The target is 4a-hydroxytetrahydrobiopterin dehydratase from Thiotrichaceae.

Target sequence: MSAENLDQAWKVSKRPANISRSFQFETYDALRQFLDDLADVSEKAGYYPNLNFTRTQVNVSIESDADELGSREYQFAEQTDALLTQQAA

Starting nanobody, numbered sequentially along the chain: QVQLQESGGGLVQAGGSLRLSCAASGNTSSIYEMGWYRQAPGKEREFVAGIIRGLPFSADSVKGRFTISRDNAKNTVYLQMNSLKPEDTAVYYCAAELGRRSDVYWGQGTQVTVSS

Predicted starting complex, target first:
Amino acid sequence: MSAENLDQAWKVSKRPANISRSFQFETYDALRQFLDDLADVSEKAGYYPNLNFTRTQVNVSIESDADELGSREYQFAEQTDALLTQQAA
Amino acid sequence: QVQLQESGGGLVQAGGSLRLSCAASGNTSSIYEMGWYRQAPGKEREFVAGIIRGLPFSADSVKGRFTISRDNAKNTVYLQMNSLKPEDTAVYYCAAELGRRSDVYWGQGTQVTVSS
Repeated sequence: MSAENLDQAWKVSKRPANISRSFQFETYDALRQFLDDLADVSEKAGYYPNLNFTRTQVNVSIESDADELGSREYQFAEQTDALLTQQAA
Repeated sequence: QVQLQESGGGLVQAGGSLRLSCAASGNTSSIYEMGWYRQAPGKEREFVAGIIRGLPFSADSVKGRFTISRDNAKNTVYLQMNSLKPEDTAVYYCAAELGRRSDVYWGQGTQVTVSS
């Protein structure tokens, strides 16, 4: 996975090495399902992003332990985005 | 059944810190999520922070100031509250959910008062 495959809604920062995206939901139930699914992704990946939310919006922030963002962070972002397709279906 | 006991509340000046604890007892092996809510007088209870199987999350209103953590060996969650503001004044309730979208168990609450 690479930066050019990343959805443009992800905001990239280099200092610190971070990518973040806000996800908007129509209902609290949809937001809760997203959190439940993201917990599954995080546990399987062995990585837990930073999450902050209001009633219907979640900000997901992925930070790199290294000096730069790498394929692991981009893959996690892509797996996070895939959860939107599951909810839309 | 699960029982929850909060502790660590009190009176603190603005800019100060408090650490809340919530100890769970009973059928704790089935706990899916634990978290903190708060309620100021005359207002609805609002979410503060929670943790689902190691995934912590918090309300935007406390971003960068409050940190939730969990000690699985003690079945206890902690809320480290830094840079406290008068608007953080509320009764803080611990909550536990035993399964996805199951009933929520509540503690008795602990008062946090932040003076200006």

All structures and binding effects described here come from computation rather than measurement.

The first variant, R100Y in the nanobody's CDR3, had lower predicted affinity than the starting design. The arginine had rested against D36 and formed a salt bridge with D40, both on an acidic target helix. Tyrosine cannot supply that positive charge, which may have mattered, although the variant could not be placed reliably on the target.

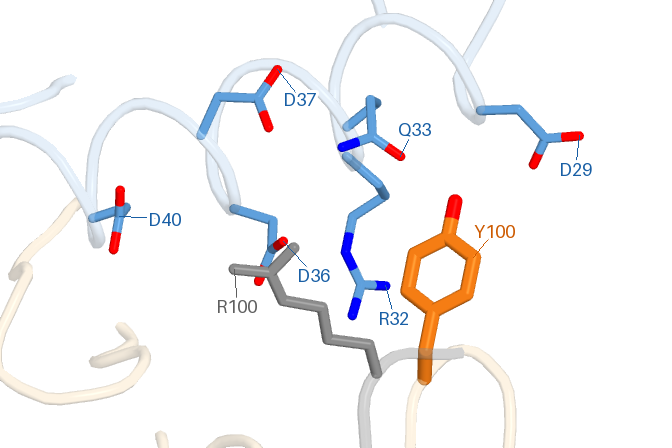
R100Y near target D36, D37 and D40, with the old side chain in gray, the new one in orange and target residues in blue. Only one of the repeated predictions is pictured each time, with dashes for its possible hydrogen bonds; only those that persist from model to model count as bonds in the text.

L55Q, in CDR2, was also computed to be unfavorable. The leucine had nestled among target L38, A39, Y48, P49 and L51, a largely hydrophobic patch. No dependable binding mode emerged with glutamine, whose polar amide is probably a poor match for that surface.

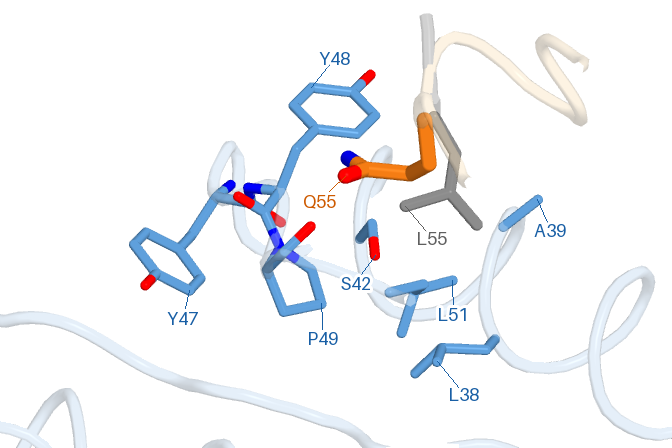
L55Q laid onto the earlier design's pose, near target L38, A39, Y48, P49 and L51.

The CDR3 substitution R101G was predicted to be neutral. It removed a side chain that had hydrogen-bonded to target Q33, suggesting that the bond contributed little, though the variant's placement was uncertain. The starting design remained the current lead.

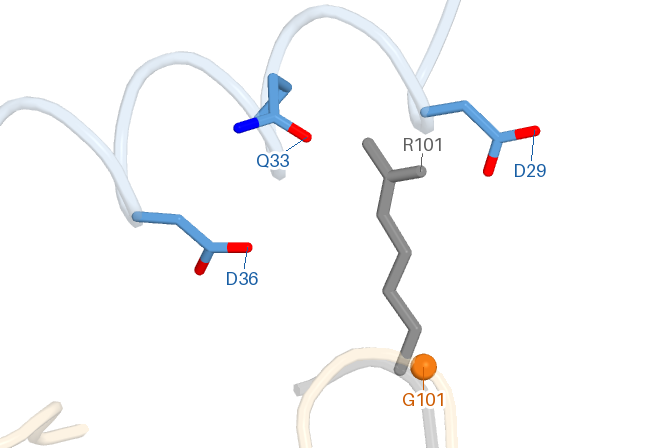
R101G beside target D29, Q33 and D36.

With A59Y in CDR2, predicted affinity was higher. Alanine had only grazed target N52 and F53, whereas tyrosine lay against F53 and T54, plausibly covering surface that a methyl group could not reach. A salt bridge between binder E97 and target R32 disappeared, but the variant still became the current lead.

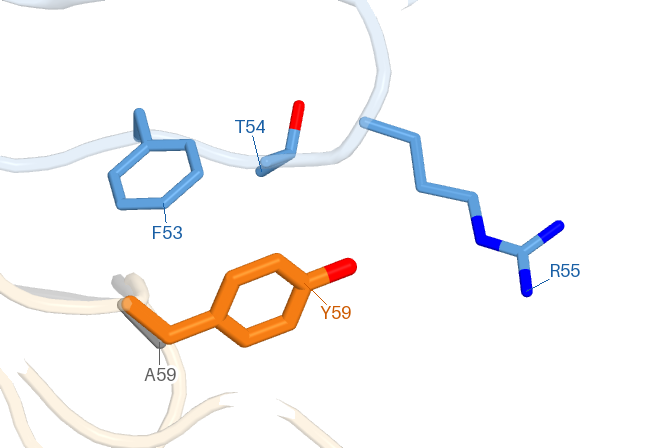
A59Y next to target F53, T54 and R55.

Tried on this new background, R100Y was again predicted to be deleterious. Arginine's contact with target D36 and its salt bridge to D40 gave way to a complex with no well-defined arrangement, so the tyrosine's own contacts could not be judged.

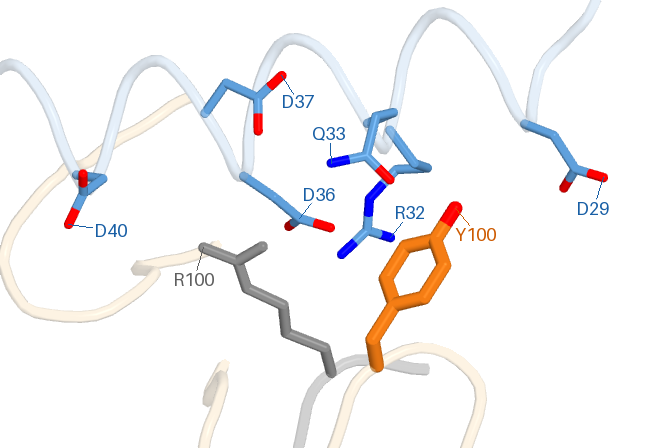
R100Y with target D36, D37 and D40 nearby.

I52L, in CDR2, left predicted affinity essentially unchanged. Leucine kept isoleucine's contacts with target L35 and A39 and also reached D36, while binder R100 gained a salt bridge to D36. The site seemed to accept either aliphatic shape, and the substitution was not kept at this point.

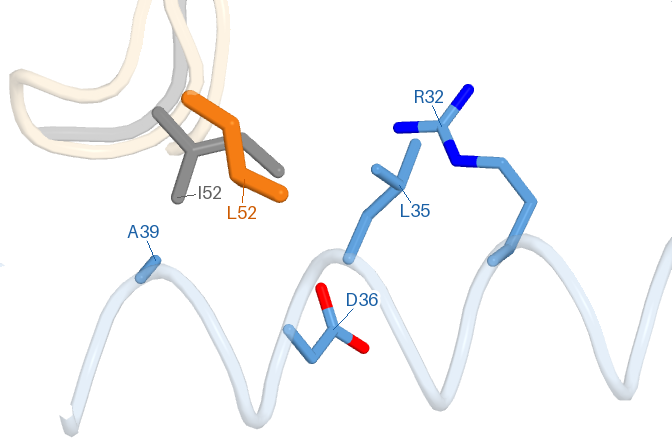
I52L against target L35, D36 and A39.

A variant combining R53K and F57I in CDR2 was expected to be a much stronger binder. Lysine preserved arginine's salt bridges to target D40 and E43. Isoleucine stayed against target L51 and F53 but gave up phenylalanine's contact with L35.

Nearby, binder Y59 gained a hydrogen bond to the backbone of target R55, while binder L55 lost touch with target L51 and binder S58 lost hydrogen bonds to target L51 and N52. These shifts do not readily explain so large a gain, and neither substitution was tested alone. Both entered the current lead.

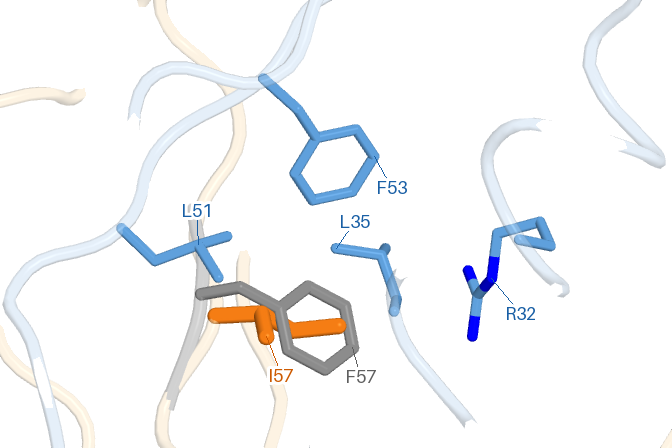
F57I among target L35, L51 and F53.

Pairing L55H with P56I lowered predicted affinity sharply, and the variant found no reliable position on the target. Binder L55 had been seated against target L38, A39, Y48 and P49, while P56 only brushed target L51. A more polar ring in the hydrophobic patch could be responsible, as could the loss of proline's restraint on the loop.

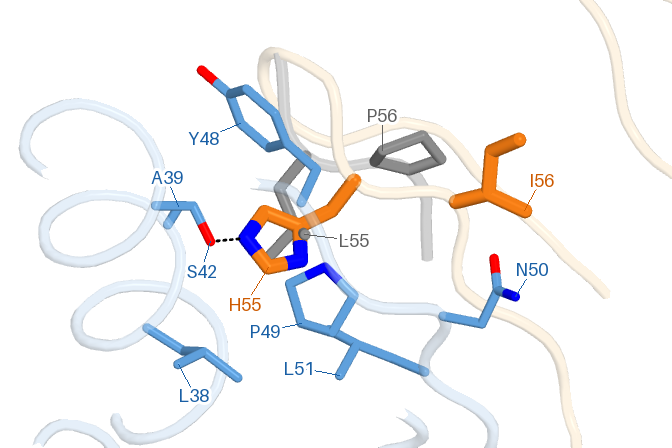
L55H and P56I near target L38, A39, Y48, P49 and L51.

I52L together with the CDR3 substitution E97K was computed to be favorable, and the pair was carried forward into the current lead. Leucine touched target L35 and A39, just as isoleucine had. E97 had no persistent partner, and the lysine replacing it sat close to target R32, a like charge, so the contacts do not account for the improvement. The earlier neutral result for I52L hints at a role for E97K, but that came from a different background.

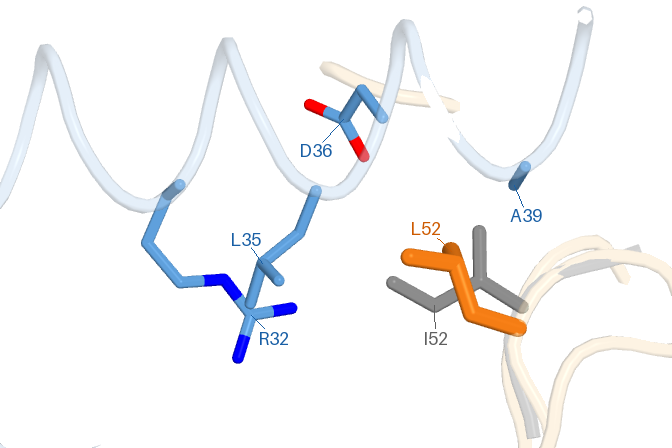
I52L beside target R32, L35, D36 and A39.

The combination of S58P in CDR2 and R100Y was predicted to be neutral and was not adopted. In the current lead, S58 made backbone hydrogen bonds with L51 and F53 of a target strand. Proline, which has no backbone NH, kept only the bond to F53 and leaned against L51 instead. Y100 stayed against target D36 and traded arginine's salt bridge, now with D37, for a hydrogen bond to Q33.

Binder K53 also switched from target E43 to D36, and binder L55 regained target L51. Gains and losses may have balanced, but the separate effects of the substitutions are unknown.

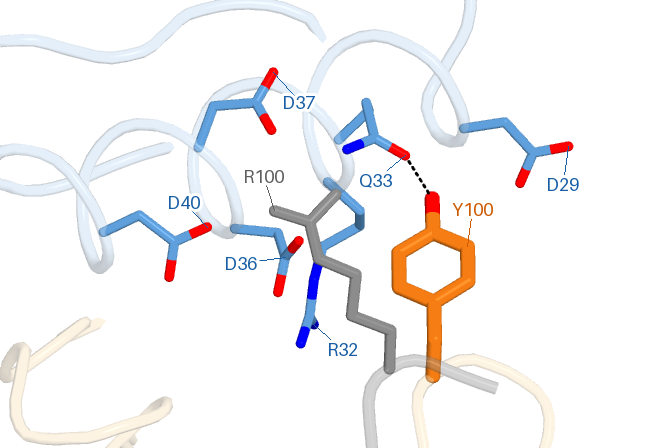
R100Y near target Q33, D36 and D37.

Y59E was expected to give a weaker binder. Tyrosine had covered target F53 and T54 and hydrogen-bonded to the backbone of R55, while glutamate made only glancing contact with F53 and T54. New hydrogen bonds from binder D60 and K63 to target N52 apparently did not make up for the missing ring.

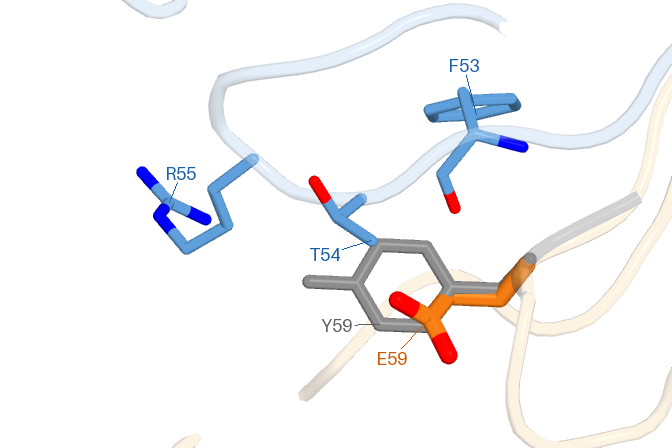
Y59E alongside target F53, T54 and R55.

Predicted affinity also fell when P56K was combined with R100Y. Proline had lightly touched target Y48 and L51, and lysine only skimmed L51. Y100 lay against target Q33 and D36 and hydrogen-bonded to Q33, but the salt bridge to D37 was gone, and binder K53 again moved from target E43 to D36. These shifts resembled those in the neutral S58P variant, which casts some suspicion on P56K without isolating it.

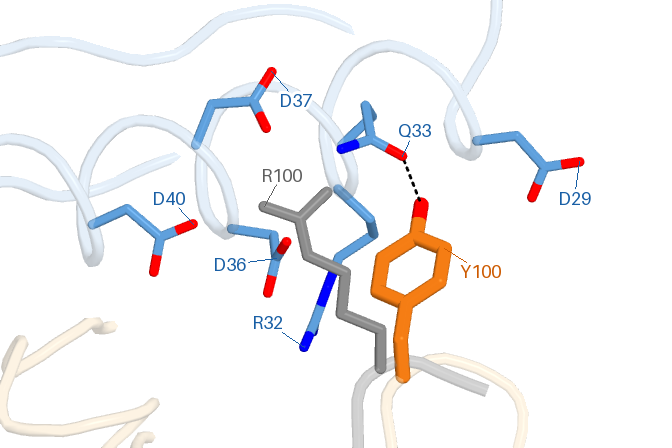
R100Y with target Q33, D36, D37 and D40 around it.

On its own, P56E was predicted to be deleterious. Little changed at the interface, as glutamate kept a faint contact with target L51 and lost the one with Y48. Proline may therefore matter more for shaping CDR2 than for touching the target, though an added negative charge near an acidic surface could also hurt.

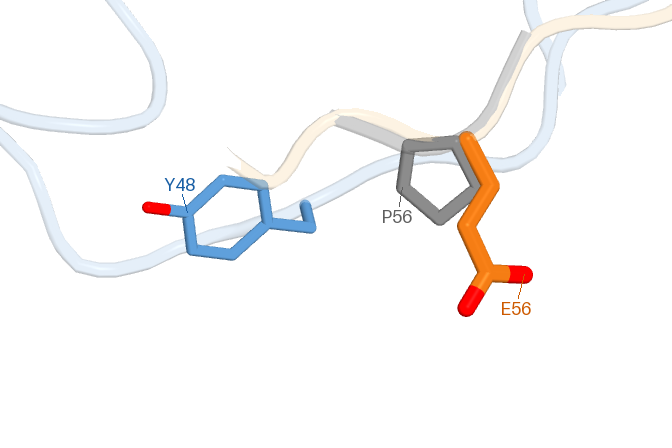
P56E near target Y48.

The Y59Q variant had lower predicted affinity than the current lead. Glutamine merely grazed target N52, F53 and T54, losing tyrosine's close fit and its hydrogen bond to the R55 backbone. Since alanine, glutamate and glutamine all fell short of tyrosine, the site probably rewards a large ring, and glutamate's charge was unlikely to be its only problem.

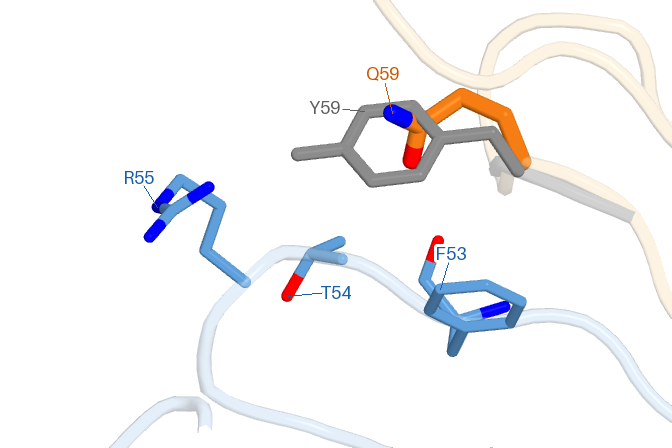
Y59Q beside target F53, T54 and R55.

L52H with L55I was computed to be strongly unfavorable. H52 kept the contact with target L35 and hydrogen-bonded to D36, but let go of A39. I55 still touched target L38, A39 and P49 and added S42 and L51, while losing Y48. The salt bridges from binder K53 to target E43 and from binder R100 to target D37 also disappeared. Either substitution may have disturbed the fit against the helix, and new hydrogen bonds to the target strand did not rescue the variant.

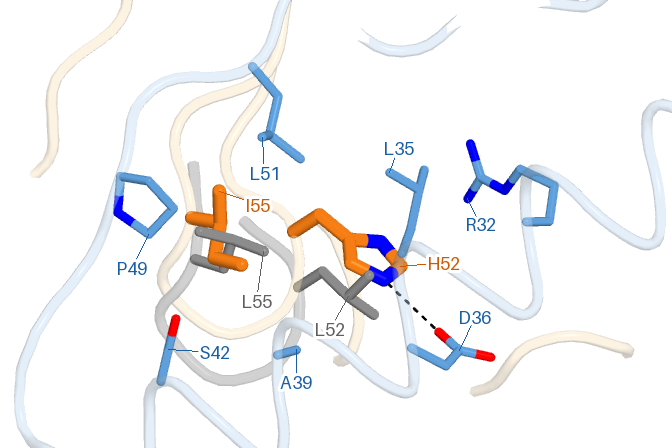
L52H and L55I among target L35, D36, A39, S42, P49 and L51.

Combining Y32F in CDR1 with R100Y produced a large drop in predicted affinity. Binder Y32 had rested on target D36 and hydrogen-bonded to it, and without the hydroxyl the ring hardly met that residue. Y100 held no lasting contact, forfeiting arginine's interactions with target D36 and D37, and binder K53 lost target E43. Weakening the hold on the acidic helix from several sides is a plausible cause.

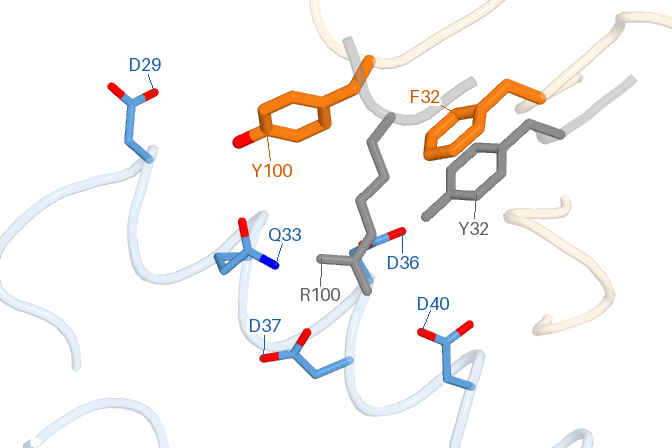
Y32F and R100Y near target Q33, D36, D37 and D40.

G54P, in CDR2, was expected to make a far weaker binder. Glycine had scarcely touched target Y48, while proline pressed against both E43 and Y48, so more contact did not help. Glycine can adopt backbone angles that proline cannot, and the loop may need them to position binder K53 and L55.

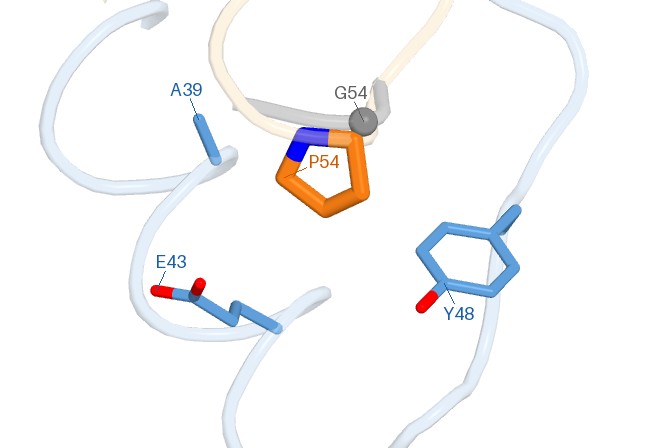
G54P next to target A39, E43 and Y48.

The pair P56V and R100K was predicted to be deleterious. Valine made only a light contact with target L51. Lysine stayed against target D36 and formed a salt bridge with D40 in place of D37, and binder I57 gained contact with target L35. With the positive charge preserved, the loss could reflect the missing proline, as suspected for P56E, or a preference for arginine at position 100.

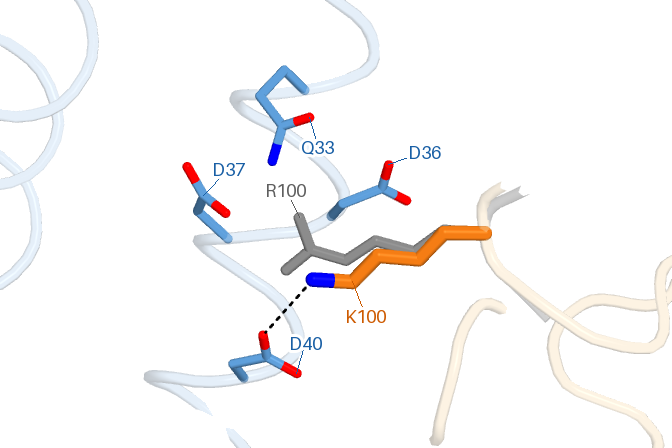
R100K by target D36, D37 and D40.

With L55K, predicted affinity was much lower. Leucine's fit against target L38, A39, Y48 and P49 was replaced by a complex that could not be modelled reliably. As with glutamine and histidine, the likely difficulty was a polar group in a hydrophobic site, this time carrying a full charge.

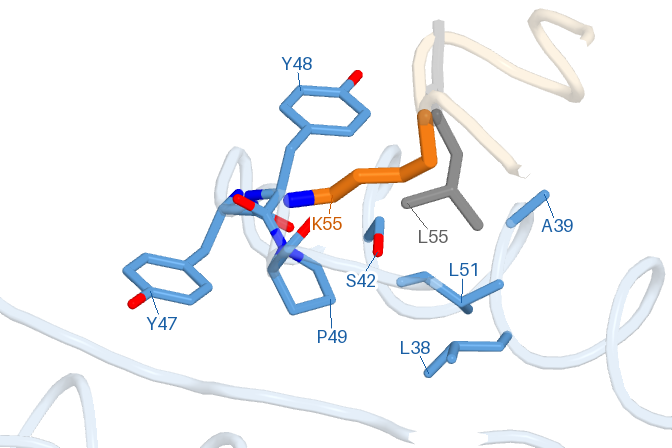
L55K laid onto the earlier design's pose, near target L38, A39, Y48 and P49.

The best design overall carried I52L, R53K, F57I, A59Y and E97K. It was expected to be a much stronger binder than the starting nanobody, and its interface was modelled with confidence.

Final sequence: QVQLQESGGGLVQAGGSLRLSCAASGNTSSIYEMGWYRQAPGKEREFVAGILKGLPISYDSVKGRFTISRDNAKNTVYLQMNSLKPEDTAVYYCAAKLGRRSDVYWGQGTQVTVSS

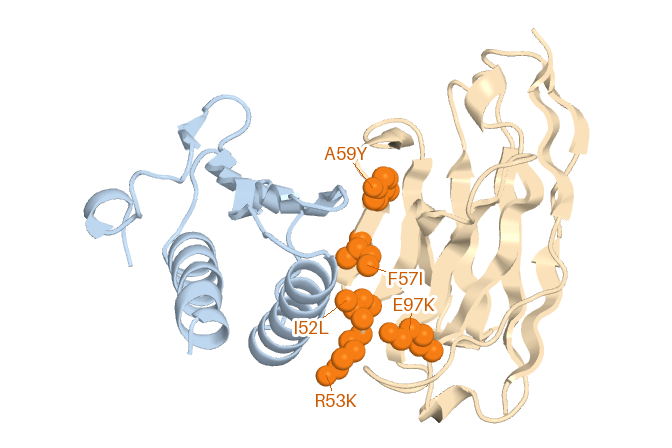
The whole final complex, with the target in pale blue, the binder in pale orange and side chains that differ from the start as orange spheres.

Against this target, the predictions favor a CDR2 that spans the helix and the neighboring strand with hydrophobic side chains. That means leucine at binder position 55 for the patch around target L38, A39, Y48 and P49, and leucine or isoleucine at 52 for target L35 and A39. Along the strand, the best design has I57 against target L51 and F53, framework F47 against target F53, and backbone hydrogen bonds from S58 and D60. Tyrosine is preferred at 59, where it covers target F53 and T54 and reaches the backbone of R55.

The acidic helix is best met with positive charges and hydrogen-bond donors: binder K53 for target D40 and E43, R100 for D36 and D37, and Y32 for D36. Binder E33 pairs with target R32, while K97 came with a predicted gain that its contacts do not explain.

The predictions argue against polar or charged residues at binder position 55, smaller side chains at 59, and replacing G54 or P56, which probably shape the loop despite hardly touching the target. Tyrosine at 100 is also a poor bet, since it never improved a variant and was tolerated only alongside S58P.